# Nanobody mutations against a Mucorales N-terminal glutamine amidohydrolase

The target was protein N-terminal glutamine amidohydrolase from Mucorales, possibly a single domain of it.

Target sequence: MNHLNQSEPLNLAKQDLIYTRCYCEENIYMLCKLISEKDEPSLEFCNVVFISNPNKTIPVWSQTACVDAYPVVWDYHVILYYYDNVRSVVYDFDSILPFPCASEEYVKKSFYPNLVIPDMFKRYSRLIPAVDYLRGFASDRSHMLKDGLYHAPPPTYPAIKTPKNTMNLPEYIDMEYTVDPIYGVVVDENTFFKALQYRT

Starting nanobody: QVQLVESGGGLVQAGGSLRLSCAASGFTFEIPVAYWYRQAPGKEREWVAAIYYDNSRTEYADSVKGRFTISRDNAKNTVYLQMNSLKPEDTAVYYCYVFVFAFYWGQGTQVTVSA

A model of the two together, with the target as the first chain:
């Protein structure tokens, strides 16, 4: 234990990673892409996690955008979950927590599992194998356009597309079940916490 | 470590039935979601059925709807695929695919349906 870097299984430096504010789904996509190019075997341990709910009101603490002790209420949020049977960590570009953060600490400080929250804020998670996310994700960034103007400056690289899709971000944000496994699986919050090995 | 053990495959005459099992071990809570896939020779792996947590929701590919039933026994962490009215077109290696801590594939079990 003391001989290993327990905090960084992928040997990544956050400052060297592609980041565009307000495009968390693309930031995680580009992280998965880098892993696939630099350390392809490790990609099998990576899972993309979309967090949302039917109301698009998910509270998350320990975010850079938090004011005082209050959570940010996102419409959705995207993180990378790494698990190789030895280490369990989360990469969240928009968190003040370590990058990566041990999964148990991330859950405790980002979601406050013992806090009872109103049902309208209840969080659900879609987990997608990183390899499937790289194969299936596409966005033309139209969700950020209003009257021809971007709500936040888009990434400078070309929009991510696949042969079949130019925009399927809504399918990843939607917390209903899907039959196409390219979109992974939706689980409730307790199941998500158990997957991240959080224990009460 | 999570392990999946598939069983119940074999040779069966058209119109017959088989029941596949996928027993999961290496964890202490029920399987949140499970799938069956199949792969015929020379074809891509295709989804067959899904069962979601609480046994309240199942989904099927159109080609098997009404003939196959996915189910599970949470006490045994086992997922089943009951296959009735089998056709030669159902000949394939059948795989279970489950989410627990991560996504896991079973090793596959052969189903062969003779005319």
């Amino acid at each position: 234990m003391n001989h290993l870097n327990q905090s960084e299984p992928l040997n990544l430096a956050k400052q060297d990673l592609i980041y565009t504010r307000c495009y968390c789904e693309e930031n995680i996509y580009m992280l998965c892409k880098l892993i696939s190019e630099k350390d392809e075997p490790s990609l099998e341990f990576c899972n993309v996690v979309f967090i949302s709910n039917p109301n698009k009101t998910i509270p998350v603490w320990s975010q850079t955008a938090c004011v005082d002790a209050y959570p940010v209420v996102w419409d959705y949020h995207v993180i990378l979950y790494y698990y190789d049977n030895v280490r369990s960590v989360v990469y969240d570009f928009d968190s003040i927590l370590p990058f990566p953060c041990a999964s148990e600490e991330y859950v405790k400080k980002s979601f406050y599992p013992n806090l009872v929250i109103p049902d309208m804020f209840k969080r659900y998670s879609r987990l997608i194998p990183a390899v499937d996310y790289l194969r299936g994700f596409a966005s033309d960034r139209s969700h950020m356009l209003k009257d021809g103007l971007y709500h936040a400056p888009p990434p400078t690289y070309p929009a991510i597309k696949t042969p079949k899709n130019t925009m399927n971000l809504p399918e990843y944000i939607d917390m209903e079940y899907t039959v196409d496994p390219i979109y992974g699986v939706v689980v409730d919050e307790n199941t998500f916490f158990k997957a991240l090995q959080y224990r009460t | 470590q999570v392990q999946l053990v598939e069983s119940g495959g074999g040779l069966v005459q058209a119109g017959g039935s088989l029941r596949l099992s996928c027993a999961a071990s290496g964890f202490t809570f029920e399987i949140p979601v499970a799938y069956w896939y199949r792969q015929a020779p020379g074809k891509e792996r295709e989804w067959v059925a899904a069962i979601y947590y609480d046994n309240s929701r199942t989904e099927y590919a159109d080609s098997v709807k009404g003939r196959f039933t996915i189910s599970r026994d949470n006490a045994k962490n086992t997922v089943y695929l009951q296959m009735n009215s089998l056709k030669p077109e159902d000949t394939a290696v059948y795989y279970c695919y489950v989410f627990v801590f991560a996504f896991y594939w079973g090793q596959g079990t052969q189903v062969t349906v003779s005319a």

All structures and binding outcomes here were predicted, with no experimental measurements behind them. Numbering is sequential along each chain, not by an antibody scheme.

The site combined a largely hydrophobic strand surface (L127, P129, V185, V187), a helix (T191, K194, A195) and a loop (Y177, T178, V179) leading to P181. The nanobody's CDR3 covered the strands and part of the helix, CDR1 reached the helix and V185, and CDR2 met the loop. Each design was built on the baseline, the best sequence so far.

## Design 1: A50T and Y97R

Binder A50 in CDR2 had no lasting target contact, while Y97 in CDR3 only grazed target P129 and D132. The paired change seemed to help predicted binding and became the baseline. R97 formed a salt bridge with D132, T50 made no stable contact, and binder E59 left target V179. The charge pairing was the likelier cause, but neither mutation was tested alone.

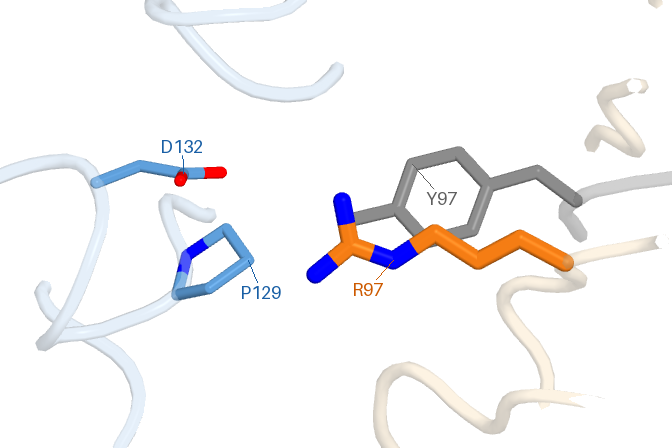
Y97R beside target P129 and D132, with the old side chain gray, the new one orange and target residues blue. Throughout, dashed lines are the polar contacts of just the one model drawn; the discussion ignores those that don't recur across predictions.

## Design 2: F103R

Binder F103 in CDR3 rested against target L127, P129 and V185. For the F103R variant, predicted affinity declined sharply. The complex could not be modelled reliably, probably because a charged side chain suited this hydrophobic patch poorly.

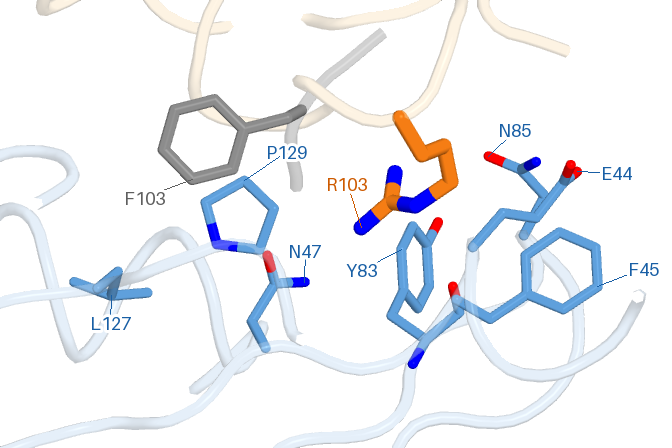
F103R laid onto the earlier pose, near target N47, L127 and P129.

## Design 3: D54E

Binder D54 in CDR2 had no persistent contact. The model suggested that D54E left affinity higher than before, and it was kept. E54 preserved the charge and added reach but made no lasting contact either, leaving the gain unexplained.

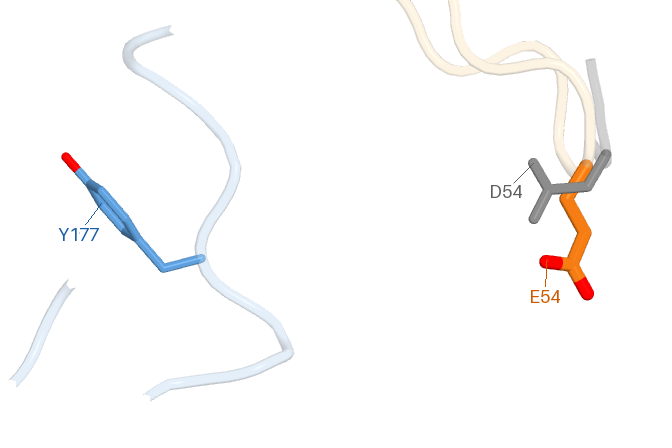
D54E near target Y177.

## Design 4: V100W

Binder V100 in CDR3 only brushed target A195. With V100W in place, predicted binding was much weaker than the baseline's. W100 found no partner. Binder F101 shifted from target Y81 and Y83 toward T191 and K194, while binder F29 lost K194. The bulky ring may have rearranged CDR3.

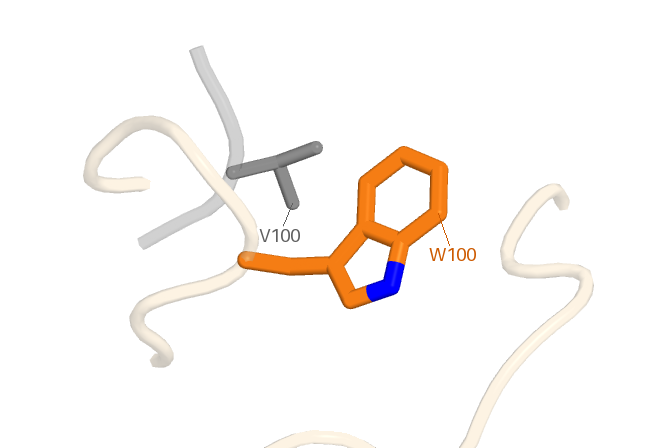
V100W, with no target residue close enough to draw.

## Design 5: V33L

Binder V33 in CDR1 sat against target V185. The V33L change seemed to hurt predicted binding badly. No dependable binding arrangement emerged, suggesting too little room for a longer side chain.

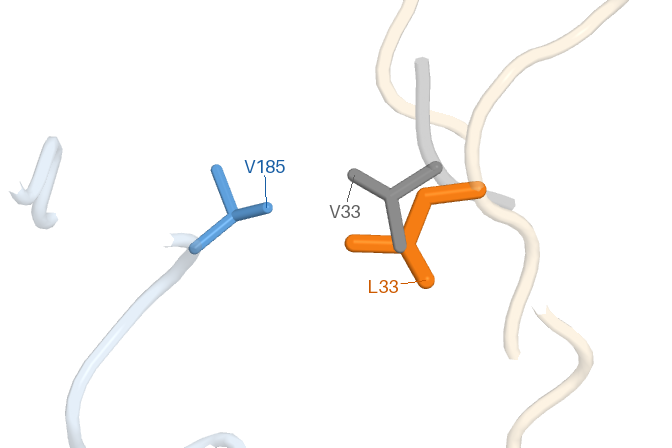
V33L beside target V185.

## Design 6: R97Y and F99D

In the binder's CDR3, R97 paired with target D132 and F99 covered L127, V185 and V187. For this double variant, computed affinity fell steeply, and the nanobody's placement became uncertain. The mutations removed the salt bridge and put a carboxylate where hydrophobic packing had been; their costs could not be separated.

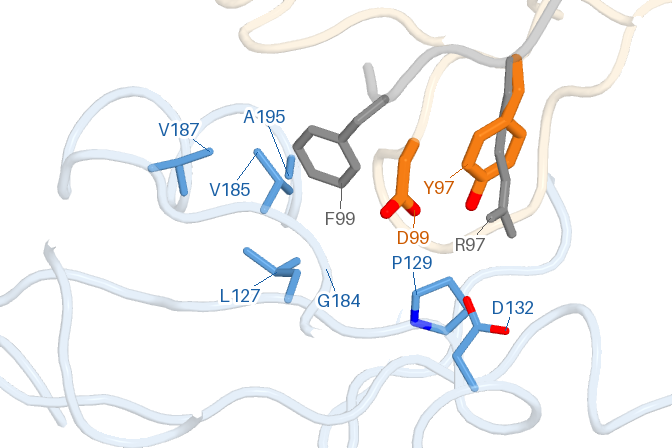
R97Y and F99D laid onto the earlier pose, near target L127, D132, V185 and V187.

## Design 7: F99Y

This mutation added a hydroxyl to binder F99, the ring lying on target L127, V185 and V187. The model suggested that F99Y left affinity far lower than before, and it found no trustworthy pose. Like the preceding aspartate, the hydroxyl may have been too polar for this spot, or it may simply not have fitted.

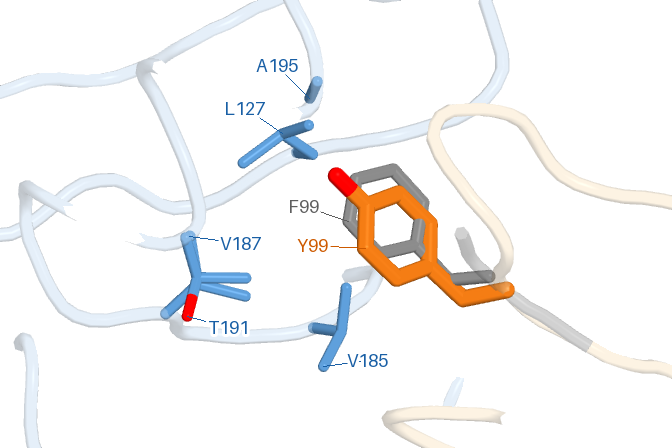
F99Y among target L127, V185, V187, T191 and A195.

## Design 8: R57S and F101W

Binder R57 in CDR2 had no regular contact in this baseline. F101 in CDR3 touched target Y83 and A195 and hydrogen-bonded to Y81 through its backbone. With both mutations in place, predicted binding was far weaker, without a reliable complex. Tryptophan may have crowded the site, though R57S could also have contributed.

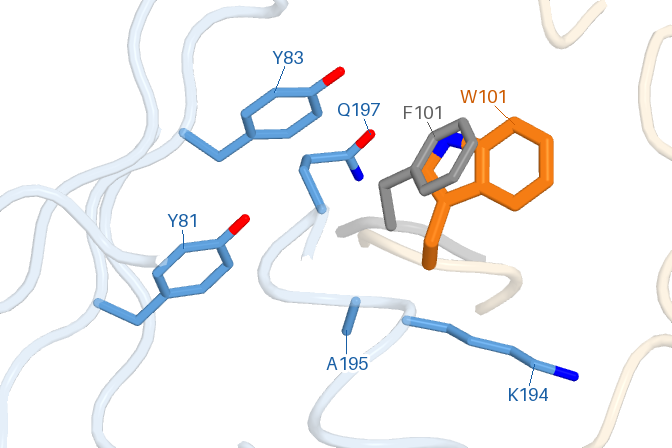
F101W near target Y81, Y83, K194, A195 and Q197.

## Design 9: Y35P

Binder Y35 in CDR1 leaned on target P181. The Y35P change seemed to do considerable harm to predicted binding. P35 only skimmed V185, and binder F99 slid from V185 and V187 to A195. New contacts from binder Y37 to P181 and F103 to N47 did not compensate. Proline removed the aromatic ring and probably distorted the nanobody's strand.

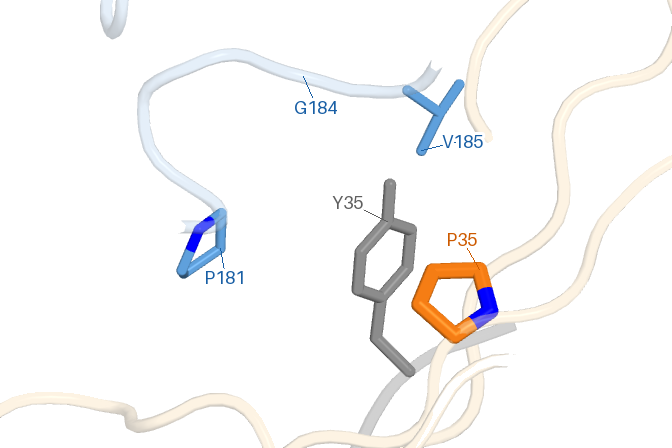
Y35P near target P181, G184 and V185.

## Design 10: Y52P

Binder Y52 in CDR2 hydrogen-bonded to the backbone of target T178. For the Y52P variant, predicted affinity dropped greatly. P52 had no stable contact, and the salt bridge from binder R97 to target D132 also disappeared. Proline cannot donate a hydrogen bond and may have bent CDR2, disturbing the wider interface.

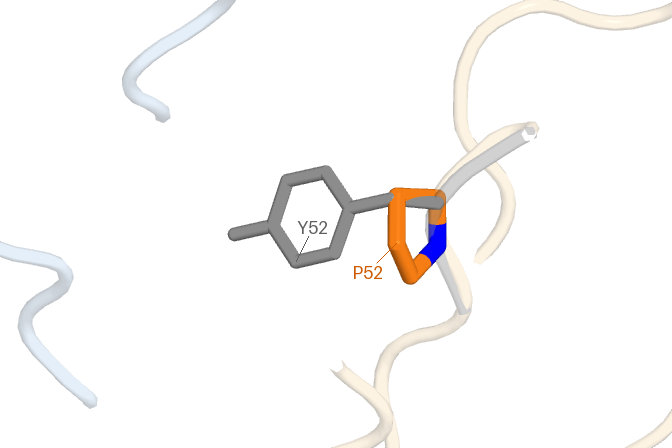
Y52P with the old binder laid onto the new pose and no target residue close enough to draw.

## Design 11: V33A

This mutation shortened binder V33, which touched target V185. The model suggested that V33A left affinity higher than before, making this the baseline. A33 still reached V185, and binder Y52 now did too. Together with V33L, this implied that a small residue let the surfaces settle closer.

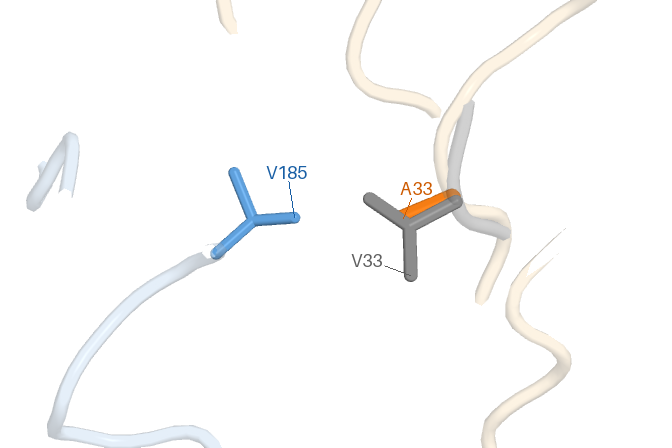
V33A beside target V185.

## Design 12: N55D

Binder N55 in CDR2 had no consistent target contact. With N55D in place, predicted binding was much weaker than the baseline's. D55 made none either, so contacts offered no explanation. A second negative charge beside binder E54 may have unsettled the loop.

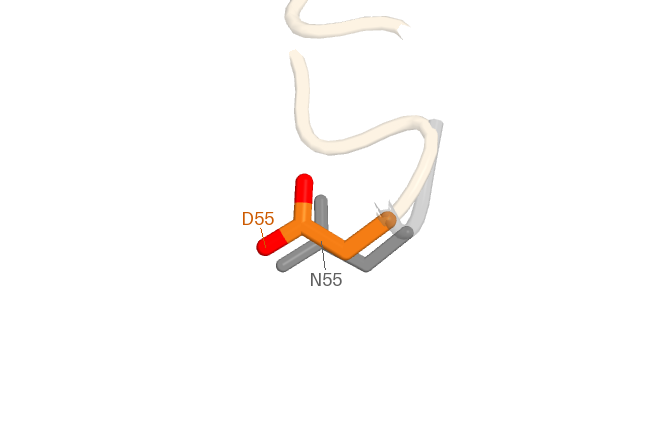
N55D, with no target residue within drawing range.

## Design 13: F101L

Binder F101 touched target Y83, A195 and Q197, with its backbone bonded to Y81. The F101L change seemed to hurt predicted binding severely. L101 retained only A195. Binder P32 also lost target T191, and binder A33 and Y52 lost V185. With these neighbours, the ring apparently helped seat the other loops.

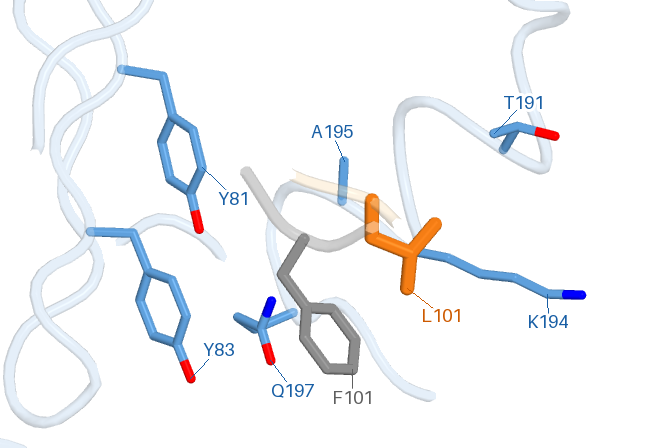
F101L near target Y81, Y83, A195 and Q197.

## Design 14: N55D and T58V

Neither binder N55 nor T58, both in CDR2, touched the target consistently. For this variant, computed affinity declined heavily. Neither replacement made lasting contact, and binder Y52 lost target V185. N55D alone had been costly in the predictions, and T58V did not rescue it.

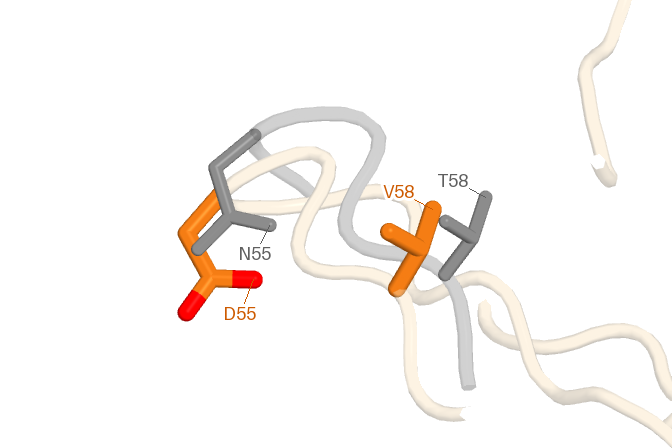
N55D and T58V, with no target residue near enough to show.

## Design 15: Y52R

Binder Y52 bonded to the backbone of target T178 and lay against V185. The model suggested that Y52R left affinity lower than before. R52 kept the hydrogen bond but lost V185. The retained bond may explain why the penalty was milder than proline's, while a long, charged side chain perhaps fitted less well than tyrosine.

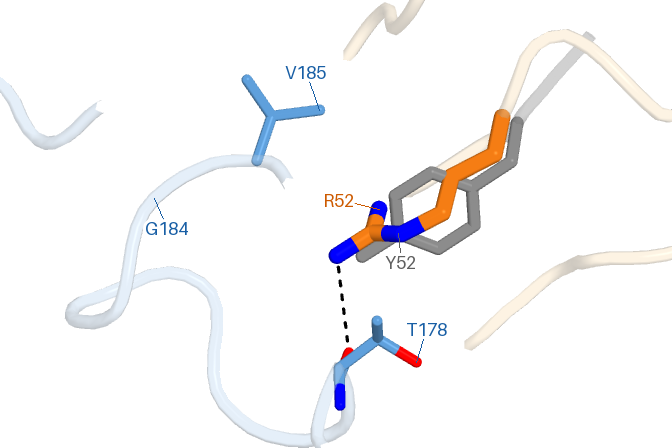
Y52R near target T178, G184 and V185.

## Design 16: P32K, Y52N, R57L and F101L

Binder P32 in CDR1 touched target T191, Y52 engaged T178 and V185, and R57 grazed T178. F101 contacted Y81, Y83, A195 and Q197. With all four mutations in place, predicted binding was far stronger than the baseline's, and they were kept.

N52 preserved the T178 backbone bond and lay against Y177, while L101 met K194 and A195. K32 only brushed T191, and L57 only brushed V179. Binder T50 now touched target V179 and hydrogen-bonded to its backbone, and binder E54 reached Y177. Binder A33 lost V185, and binder Y104 lost a hydrogen bond to target N85.

The compact asparagine may have let CDR2 close onto the target loop, but no single mutation could be credited. F101L alone had sharply lowered predicted affinity, so its effect appeared to depend on the accompanying changes.

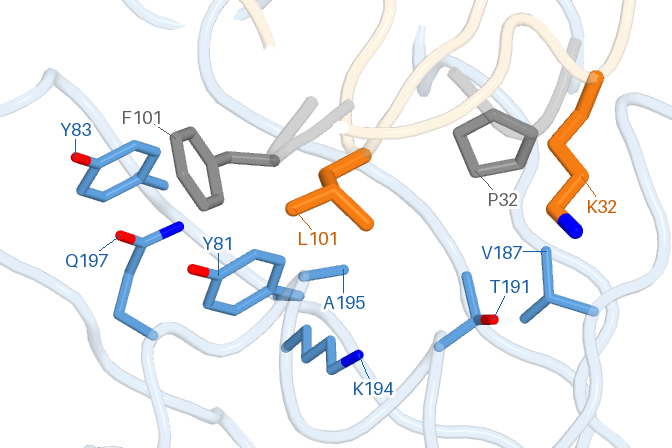
F101L and P32K near target Y83, T191, K194 and A195.

## What this target wants from a binder

Design 16 was the best overall, with a confidently modelled interface and much stronger predicted binding than the start. It carried P32K, V33A, A50T, Y52N, D54E, R57L, Y97R and F101L.

Final sequence: QVQLVESGGGLVQAGGSLRLSCAASGFTFEIKAAYWYRQAPGKEREWVATINYENSLTEYADSVKGRFTISRDNAKNTVYLQMNSLKPEDTAVYYCRVFVLAFYWGQGTQVTVSA

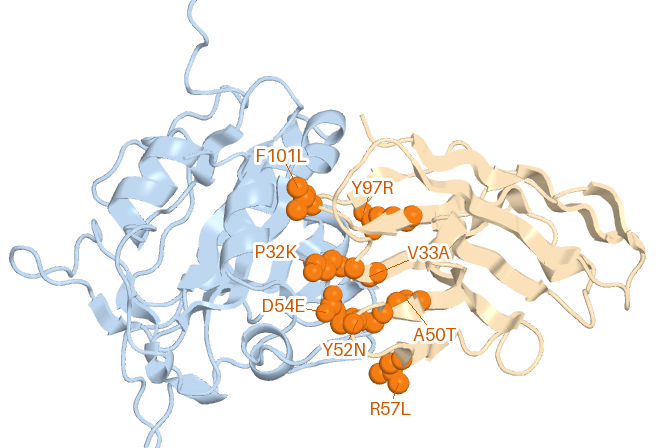
The final complex, with the target pale blue, the binder pale orange and side chains differing from the start as orange spheres.

The predictions favored a hydrophobic core, with binder F99 and F103 covering target L127, P129, V185 and V187, and binder R97 pairing with target D132 beside it. Binder Y35 and framework W47 covered target P181, while binder F29 and L101 met the helix around K194. Along target Y177 to V179, the preferred arrangement had compact polar residues, binder T50 and N52, bonding to the backbone, with E54 and N55 against Y177. Binder position 33 did best when small.

The predictions disfavored added polarity at binder positions 99 and 103, extra bulk at 33 and 100, proline at 35 and 52, arginine at 52 and aspartate at 55. They supported leucine at 101 only alongside its companion mutations.